# A nanobody against bacterial signal peptidase I

A helical histidine stood out in the site that this nanobody addressed on bacterial signal peptidase I, offering a polar ring beside a hydrophobic patch and a run of loop backbone. A structure prediction model supplied every structure and binding outcome here, and none came from an assay.

Target sequence: MTQPTTPAPGEDSKGFWRNLILWALLALLLRWLVVEPRWIPSGSMLPTLQLQDRILVEKVRPRLARSRHSHLHRGDVVVFAPPEQLVAAGYDASAALIKRVVGLPGDQLDVHDGRLFRNGEPAAEPWLEQPINYEMAPITVPADQLWVMGDNRNASLDSHLWGSLPETNVLGTAVWRYWPLQRFGPLRITDSSDGG

Starting nanobody: QVQLVETGGGLVQAGGSLRLSCAASGSTFSTYAMGWFRQAPGKEREFVATITSNGHTTYYADSVKGRFTISRDNGKNMVYLQMHSLKPEDTAIYYCAALRRFIAFRPDEYDYWGQGTQVTVSS

Predicted structure:
Amino acid sequence: MTQPTTPAPGEDSKGFWRNLILWALLALLLRWLVVEPRWIPSGSMLPTLQLQDRILVEKVRPRLARSRHSHLHRGDVVVFAPPEQLVAAGYDASAALIKRVVGLPGDQLDVHDGRLFRNGEPAAEPWLEQPINYEMAPITVPADQLWVMGDNRNASLDSHLWGSLPETNVLGTAVWRYWPLQRFGPLRITDSSDGG
Amino acid sequence: QVQLVETGGGLVQAGGSLRLSCAASGSTFSTYAMGWFRQAPGKEREFVATITSNGHTTYYADSVKGRFTISRDNGKNMVYLQMHSLKPEDTAIYYCAALRRFIAFRPDEYDYWGQGTQVTVSS
């Protein structure tokens, strides 16, 4: 006849709550240093980002971003502080924006025939559902600046209206959607076309 | 405060061309988006074309797309509407308008207006 072995009584609530507190502190540290949750207030990134989507933003910290290896790529979804030309037009300077990088420094961009052209060739933009309804004369993206546009291309207050965005305005890149669960998953495009 | 004066209207045969000019006076023209509107007799003022303050981006009404070209010269404080392949239905008073914001398509969104210039296209 074997006696059942009773689990050791060491499961006091202190150890459980201590671990919860440690995980909470780790989450706060990660939030402060690396990622930040945000939710989507506008439709300029439809259908990619729906209203009230909750996303994780990888931060561009000032000391890390001083490296010439700032890792912004064409197709990245960036969160940024409004540039001076938006603030001068009355936009709230404290309200961050989210748009897709379509041009890096030195890129030549224009819009005609319903499409974005980059360096003389049609840009591959699989996230767009409709032709572009405007024309944009050729521009070259200045040094240390970006050209950003919404995925809801025809309903977006973006670079086609207010011009280039200083890289220093970038607060981070959107990397993950964590809510709603039906659309849980990564937000980075998996292509590396800026390298090819 | 900007004052707008349109010129270049007149009578033209169908299929012909005209170039409308809008001279802006006052400070900070380069901060305004500019637009052209038109009003036929008995009709509401309708959107024709608009251009951003930096001149890079343009929008056109579907009825004029491909035939009209809006441009601006911020050095001369001028806005132009080059009209080609004119049709009798293009007959209207054409108005230049200015907006301190980025872009708009409705007349009630524009802050400053010119006096208008008559364009008449005979068949």
């Amino acid at each position: 006849m074997t006696q059942p072995t009773t689990p050791a009584p060491g499961e006091d609530s202190k150890g459980f709550w201590r671990n919860l507190i440690l995980w909470a502190l780790l989450a706060l540290l990660l939030r402060w240093l690396v990622v930040e949750p945000r939710w989507i207030p506008s439709g300029s990134m439809l259908p990619t980002l729906q209203l009230q989507d909750r996303i994780l933003v990888e931060k561009v910290r000032p000391r890390l971003a001083r490296s010439r290896h700032s890792h912004l790529h064409r197709g990245d979804v960036v969160v940024f502080a409004p540039p001076e030309q938006l603030v001068a037009a009355g936009y709230d300077a404290s309200a961050a924006l989210i748009k897709r990088v379509v041009g890096l420094p030195g890129d030549q961009l224009d819009v005609h025939d319903g499409r974005l052209f980059r360096n003389g060739e049609p840009a591959a933009e699989p996230w767009l559902e409709q032709p572009i309804n405007y024309e944009m004369a050729p521009i070259t993206v200045p040094a240390d600046q970006l050209w950003v546009m919404g995925d809801n291309r025809n309903a977006s207050l973006d670079s086609h209206l207010w011009g280039s965005l200083p890289e220093t305005n970038v607060l981070g890149t959107a990397v993950w959607r964590y809510w709603p669960l039906q659309r849980f998953g990564p937000l980075r495009i998996t292509d590396s076309s800026d390298g090819g | 405060q900007v004052q707008l004066v349109e010129t270049g209207g007149g009578l033209v045969q169908a299929g012909g061309s005209l170039r409308l000019s809008c001279a802006a006076s006052g400070s900070t023209f380069s901060t305004y988006a500019m637009g052209w509107f038109r009003q036929a007799p008995g009709k509401e003022r309708e959107f024709v074309a608009t251009i951003t303050s930096n001149g890079h981006t343009t929008y056109y009404a579907d009825s004029v797309k491909g035939r009209f070209t809006i441009s601006r010269d911020n050095g001369k404080n001028m806005v132009y509407l080059q009209m080609h392949s004119l049709k009798p239905e293009d007959t209207a008073i054409y108005y230049c308008a200015a907006l301190r914001r980025f872009i708009a398509f409705r007349p009630d969104e524009y802050d400053y207006w010119g006096q208008g210039t008559q364009v008449t296209v005979s068949s």

Residues are numbered sequentially along each chain, without an antibody numbering scheme. That histidine was target H160, which the binder's CDR2 loop met together with target N133 to I139. CDR3 covered the patch formed by target L86, A89, L157, L161 and W162. Each variant was compared with the template, the best design up to that point.

## T57D

Binder T57, in CDR2, lay against target Y134 and H160 and hydrogen-bonded to the H160 backbone. The prediction marked T57D as probably a worse binder. No reliable pose emerged, perhaps because a carboxylate cannot replace a hydroxyl as a donor to backbone.

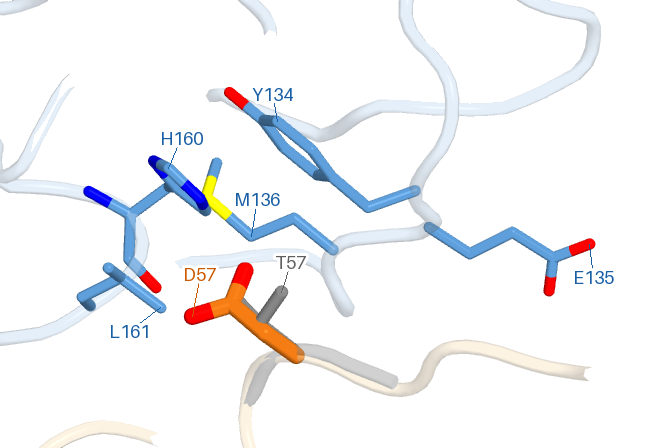
T57D overlaid on the template's pose near target Y134 and H160, with the old side chain gray, the new one orange and target residues blue. Throughout, dashed lines are the polar contacts of just the one model drawn; the text follows the consensus of the predictions, so the two can differ.

## F102Y

Binder F102, in CDR3, touched target L86, A89, L157, L161 and W162. With F102Y, predicted binding went down. The variant could not be placed confidently, and the added hydroxyl may have been costly to bury among nonpolar side chains.

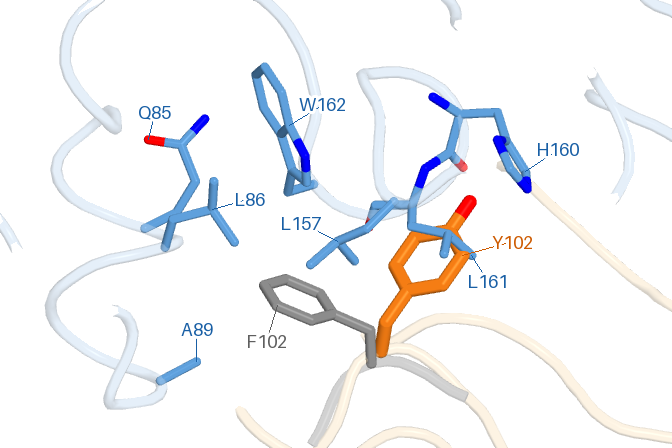
F102Y overlaid on the template's pose, with target L86, L157 and W162.

## I103W

The neighboring binder residue, I103, rested on target L161. Following I103W, the nanobody was expected to bind more weakly. Its pose was uncertain, and the indole was possibly too bulky for this contact.

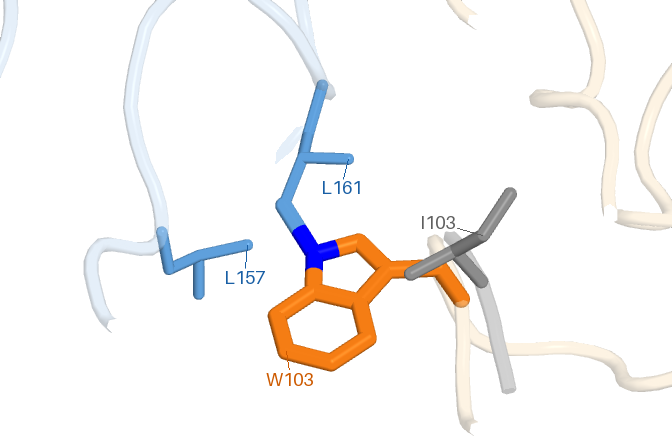
I103W beside target L157 and L161.

## R101P and F102N

In the binder's CDR3, R101 grazed target A89, while F102 covered the hydrophobic patch. The double variant's affinity was estimated to be lower than the template's, and it had no dependable pose. Proline could have distorted the loop, or asparagine could have been too polar for the patch.

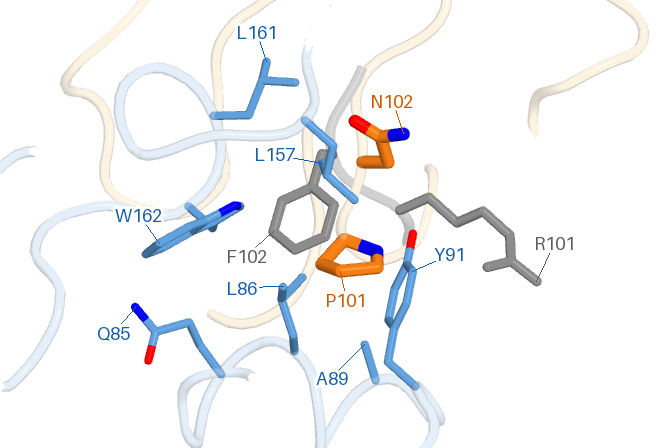
R101P and F102N near target L86, A89 and W162.

## T57A

T57A removed the hydroxyl and methyl groups from the binder threonine that met target Y134 and H160. It was predicted to be a poorer binder. No convincing pose formed, consistent with a need for threonine's hydrogen bond, its packing or both.

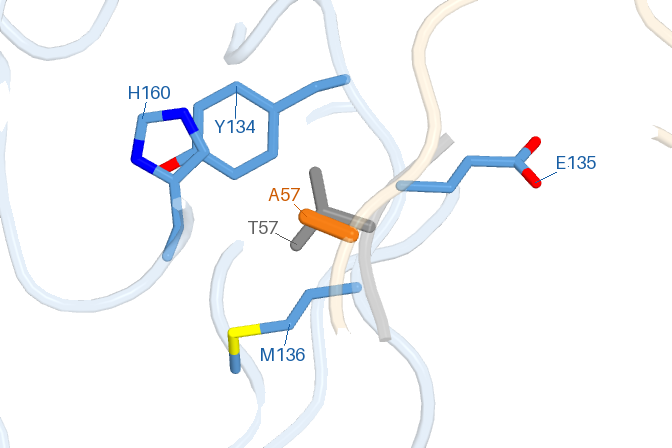
T57A with target Y134 and H160.

## T58L

Binder T58, in CDR2, made a backbone-to-backbone hydrogen bond with target E135. With T58L, computed binding rose sharply, and the variant became the template. L58 kept the same bond and gained no contacts, so these did not explain the gain.

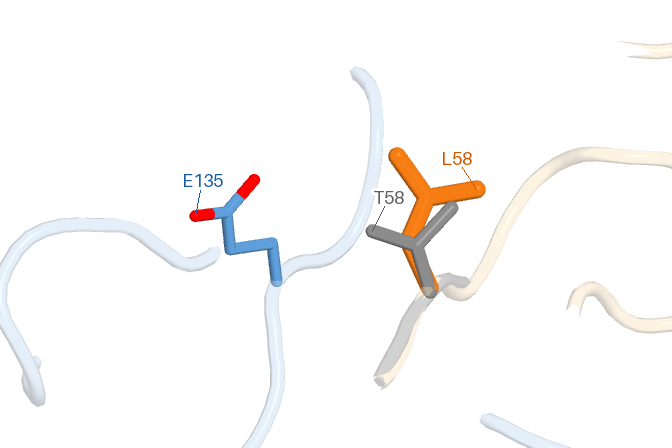
T58L beside target E135.

## T57V and R101F

Binder T57 still engaged target Y134 and H160, whereas R101 now had no stable contact. Following T57V and R101F, the nanobody was predicted to bind far more weakly, and its pose became unreliable. Valine matches threonine's shape but lacks its hydroxyl, which suggested that the hydrogen bond mattered, although R101F could have contributed.

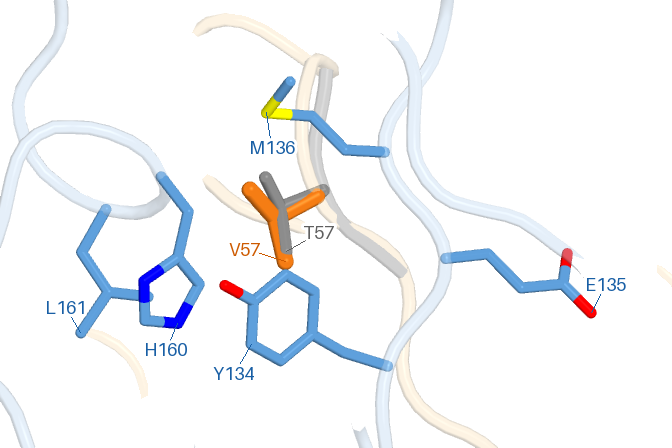
T57V overlaid on the template's pose near target Y134 and H160.

## T52V and F102L

Binder T52, in CDR2, only brushed target H160 and L161, and F102 spanned the hydrophobic patch. This variant's estimated affinity fell below the template's. V52 settled against target L161, while L102 retained only L157 and W162. Either the reduced coverage or the loss of a polar group at position 52 might have been responsible.

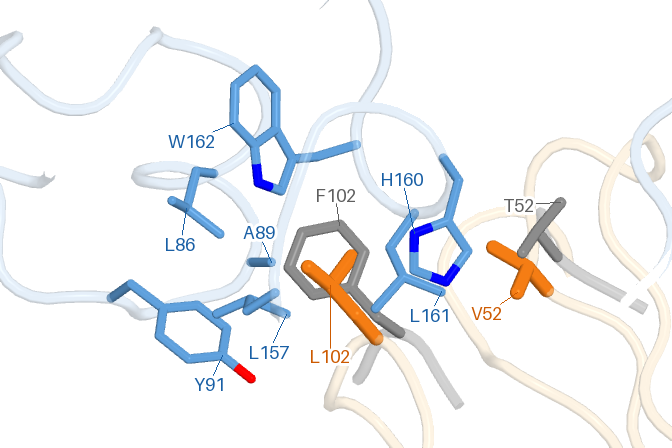
T52V and F102L with target L157, H160, L161 and W162.

## Y59F

Binder Y59, in CDR2, leaned on target N133 and Y134 and hydrogen-bonded to H160. The prediction identified Y59F as a much worse binder, with no trustworthy pose. Because only the hydroxyl was removed, its bond to the histidine was probably an important anchor.

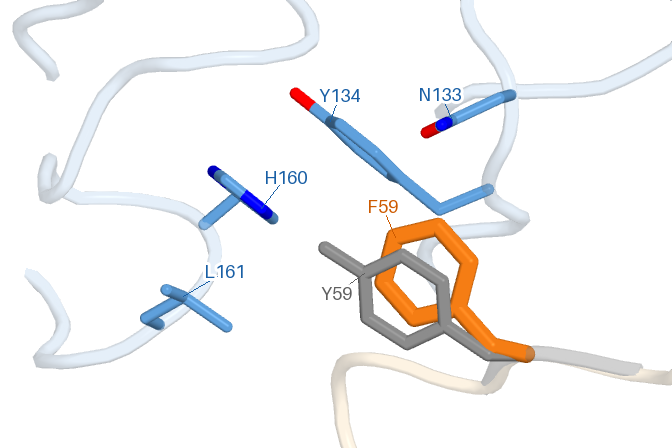
Y59F overlaid on the template's pose, with target N133, Y134 and H160.

## F102I

F102I put a β-branched side chain in place of the binder's ring on the hydrophobic patch. Predicted binding dropped steeply, and the pose was left unresolved. Hydrophobicity alone seemed insufficient, perhaps because branching next to the backbone fitted this surface poorly.

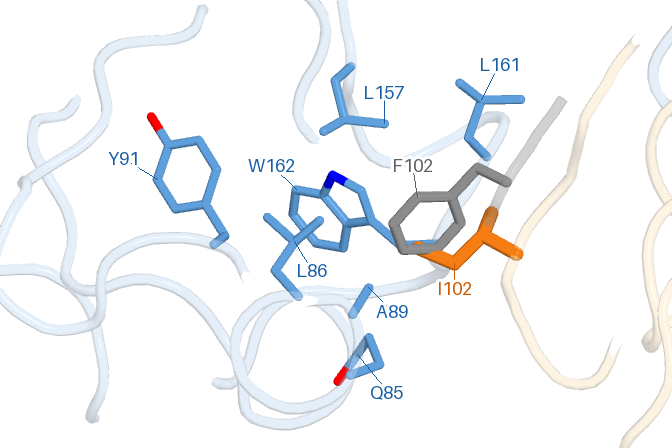
F102I near target L86, L157 and W162.

## F102Y with L58

F102Y was made again, now on the L58 template, where binder F102 touched the same target residues as at the start. Following this substitution, binding was expected to be much weaker. Again no pose was credible, reinforcing the inference that the patch disfavored a hydroxyl.

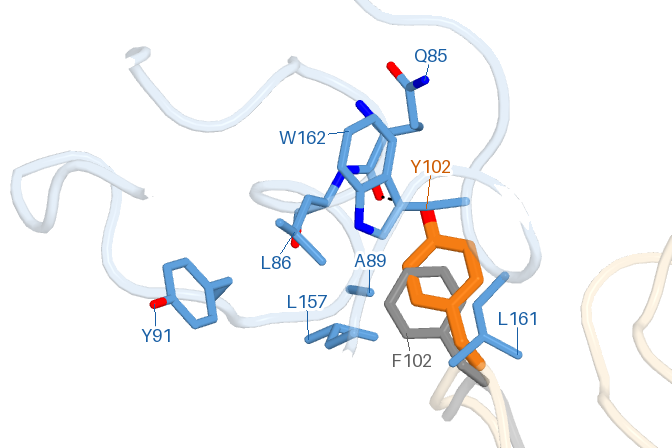
F102Y with target A89, Y91, L157 and W162.

## L58V and L99S

Binder L58 held the backbone bond to target E135, and L99, in CDR3, had no lasting target contact. The double variant's affinity was estimated to be higher than the template's, and both substitutions were carried forward. V58 kept the bond and also packed against E135, while S99 made no persistent contact. The added packing may have helped, but an indirect effect of S99 on CDR3 could not be excluded.

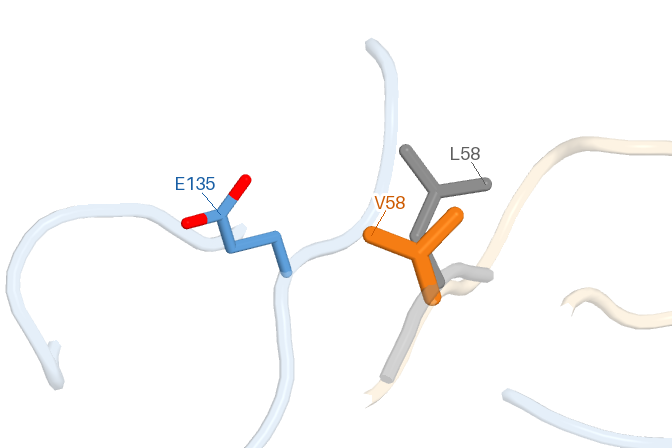
L58V beside target E135.

## F102L

Binder F102, still touching target L86, A89, L157, L161 and W162, was now changed to leucine alone. The prediction classed this as probably neutral, and the template kept phenylalanine. L102 reached target A89, L157 and W162, apparently enough of the patch. This cast some suspicion on T52V in the earlier pair, although the templates differed.

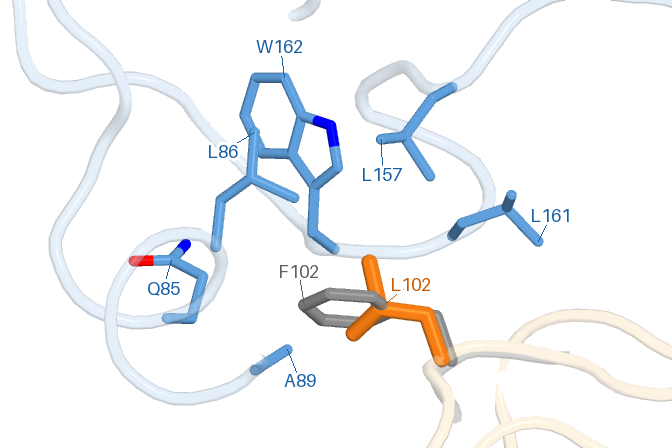
F102L with target A89, L157 and W162.

## T52N

In this template, binder T52 rested against target L161. With T52N, modelled binding went up, and the variant became the template. N52 hydrogen-bonded to the backbone of target H160 and L161. Its amide plausibly reached polar groups that threonine had not engaged and valine could not satisfy.

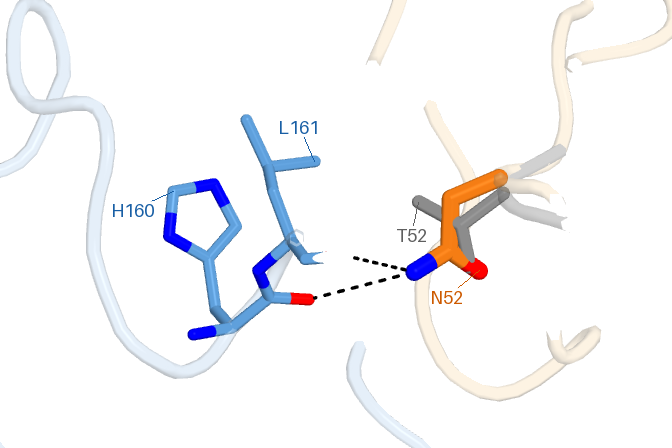
T52N beside target H160 and L161.

## H56S

Binder H56, in CDR2, shared a backbone-to-backbone hydrogen bond with target A137 and lay against I139. Following H56S, the nanobody was predicted to bind far more weakly. The pose shifted, leaving S56 in only glancing contact with target E129. Serine was perhaps too small to brace the loop in place.

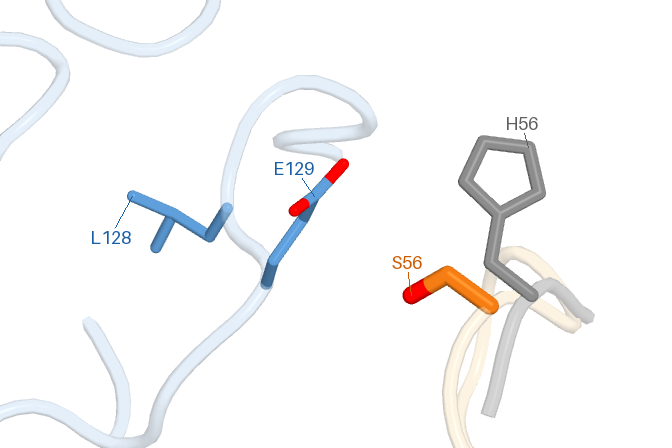
H56S near target L128 and E129, with the template overlaid on the variant's pose.

## H56N

H56N replaced the same binder histidine, adjoining target A137 and I139, with an amide. The variant's estimated affinity was close to that of the template, which was retained. N56 preserved the A137 bond and lost the I139 contact, but hydrogen-bonded to the target's H160 backbone. That new bond may have offset the lost packing.

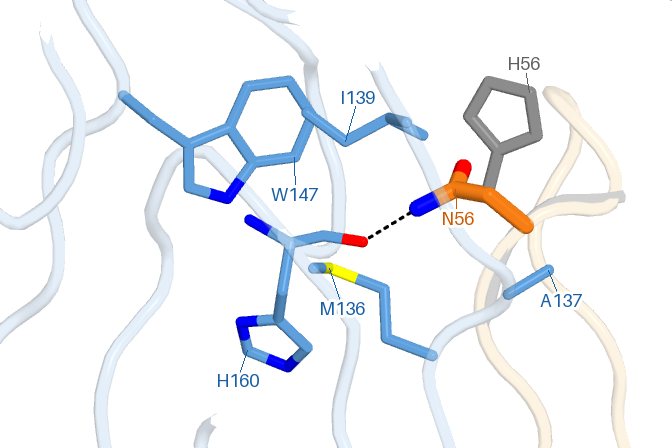
H56N with target A137, I139 and H160.

## V58R and Y59L

Binder V58 bonded to and touched target E135, while Y59 engaged N133, Y134 and H160. The pair was predicted to make a much poorer binder. R58 kept only the backbone bond, forming no salt bridge with target E135, and L59 touched only Y134. Losing the H160 bond was a likely cause, as with Y59F, but arginine's share was not isolated.

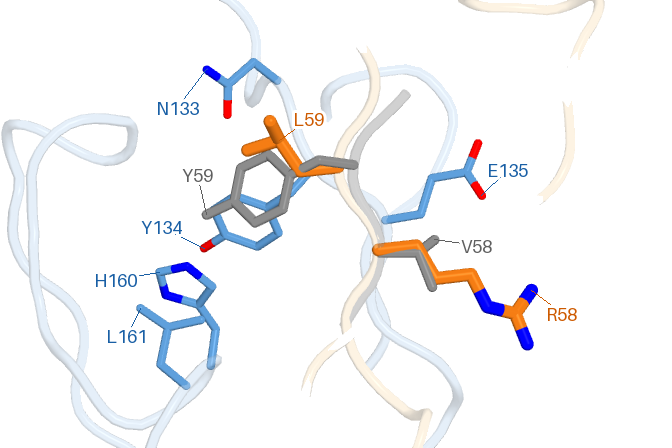
V58R and Y59L with target Y134, E135 and H160.

## The final design and what the target favored

The best design carried T52N, T58V and L99S. It was predicted to bind far better than the starting nanobody, with a confidently modelled interface.

Final nanobody: QVQLVETGGGLVQAGGSLRLSCAASGSTFSTYAMGWFRQAPGKEREFVATINSNGHTVYYADSVKGRFTISRDNGKNMVYLQMHSLKPEDTAIYYCAASRRFIAFRPDEYDYWGQGTQVTVSS

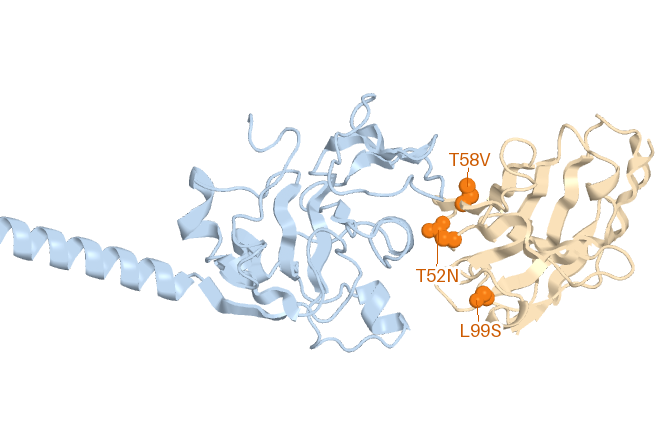
The final complex, with the target pale blue, the binder pale orange and side chains that differ from the start as orange spheres.

The predictions favored a CDR2 that surrounded target H160 with hydrogen bonds, from asparagine at binder position 52, threonine at 57 and tyrosine at 59. Every variant that replaced T57 or Y59 fared worse. Binder positions 56 and 58 paired their backbones with target A137 and E135, yet their side chains mattered too. Position 56 accepted histidine or asparagine but not serine, and 58 did best with leucine or, alongside S99, valine.

In CDR3, the predictions favored phenylalanine at binder position 102 over target L86, A89, L157 and W162, with leucine comparable on one template. Polar groups and β-branching there were best avoided. At binder position 103, isoleucine was preferred to the bulkier tryptophan against target L161.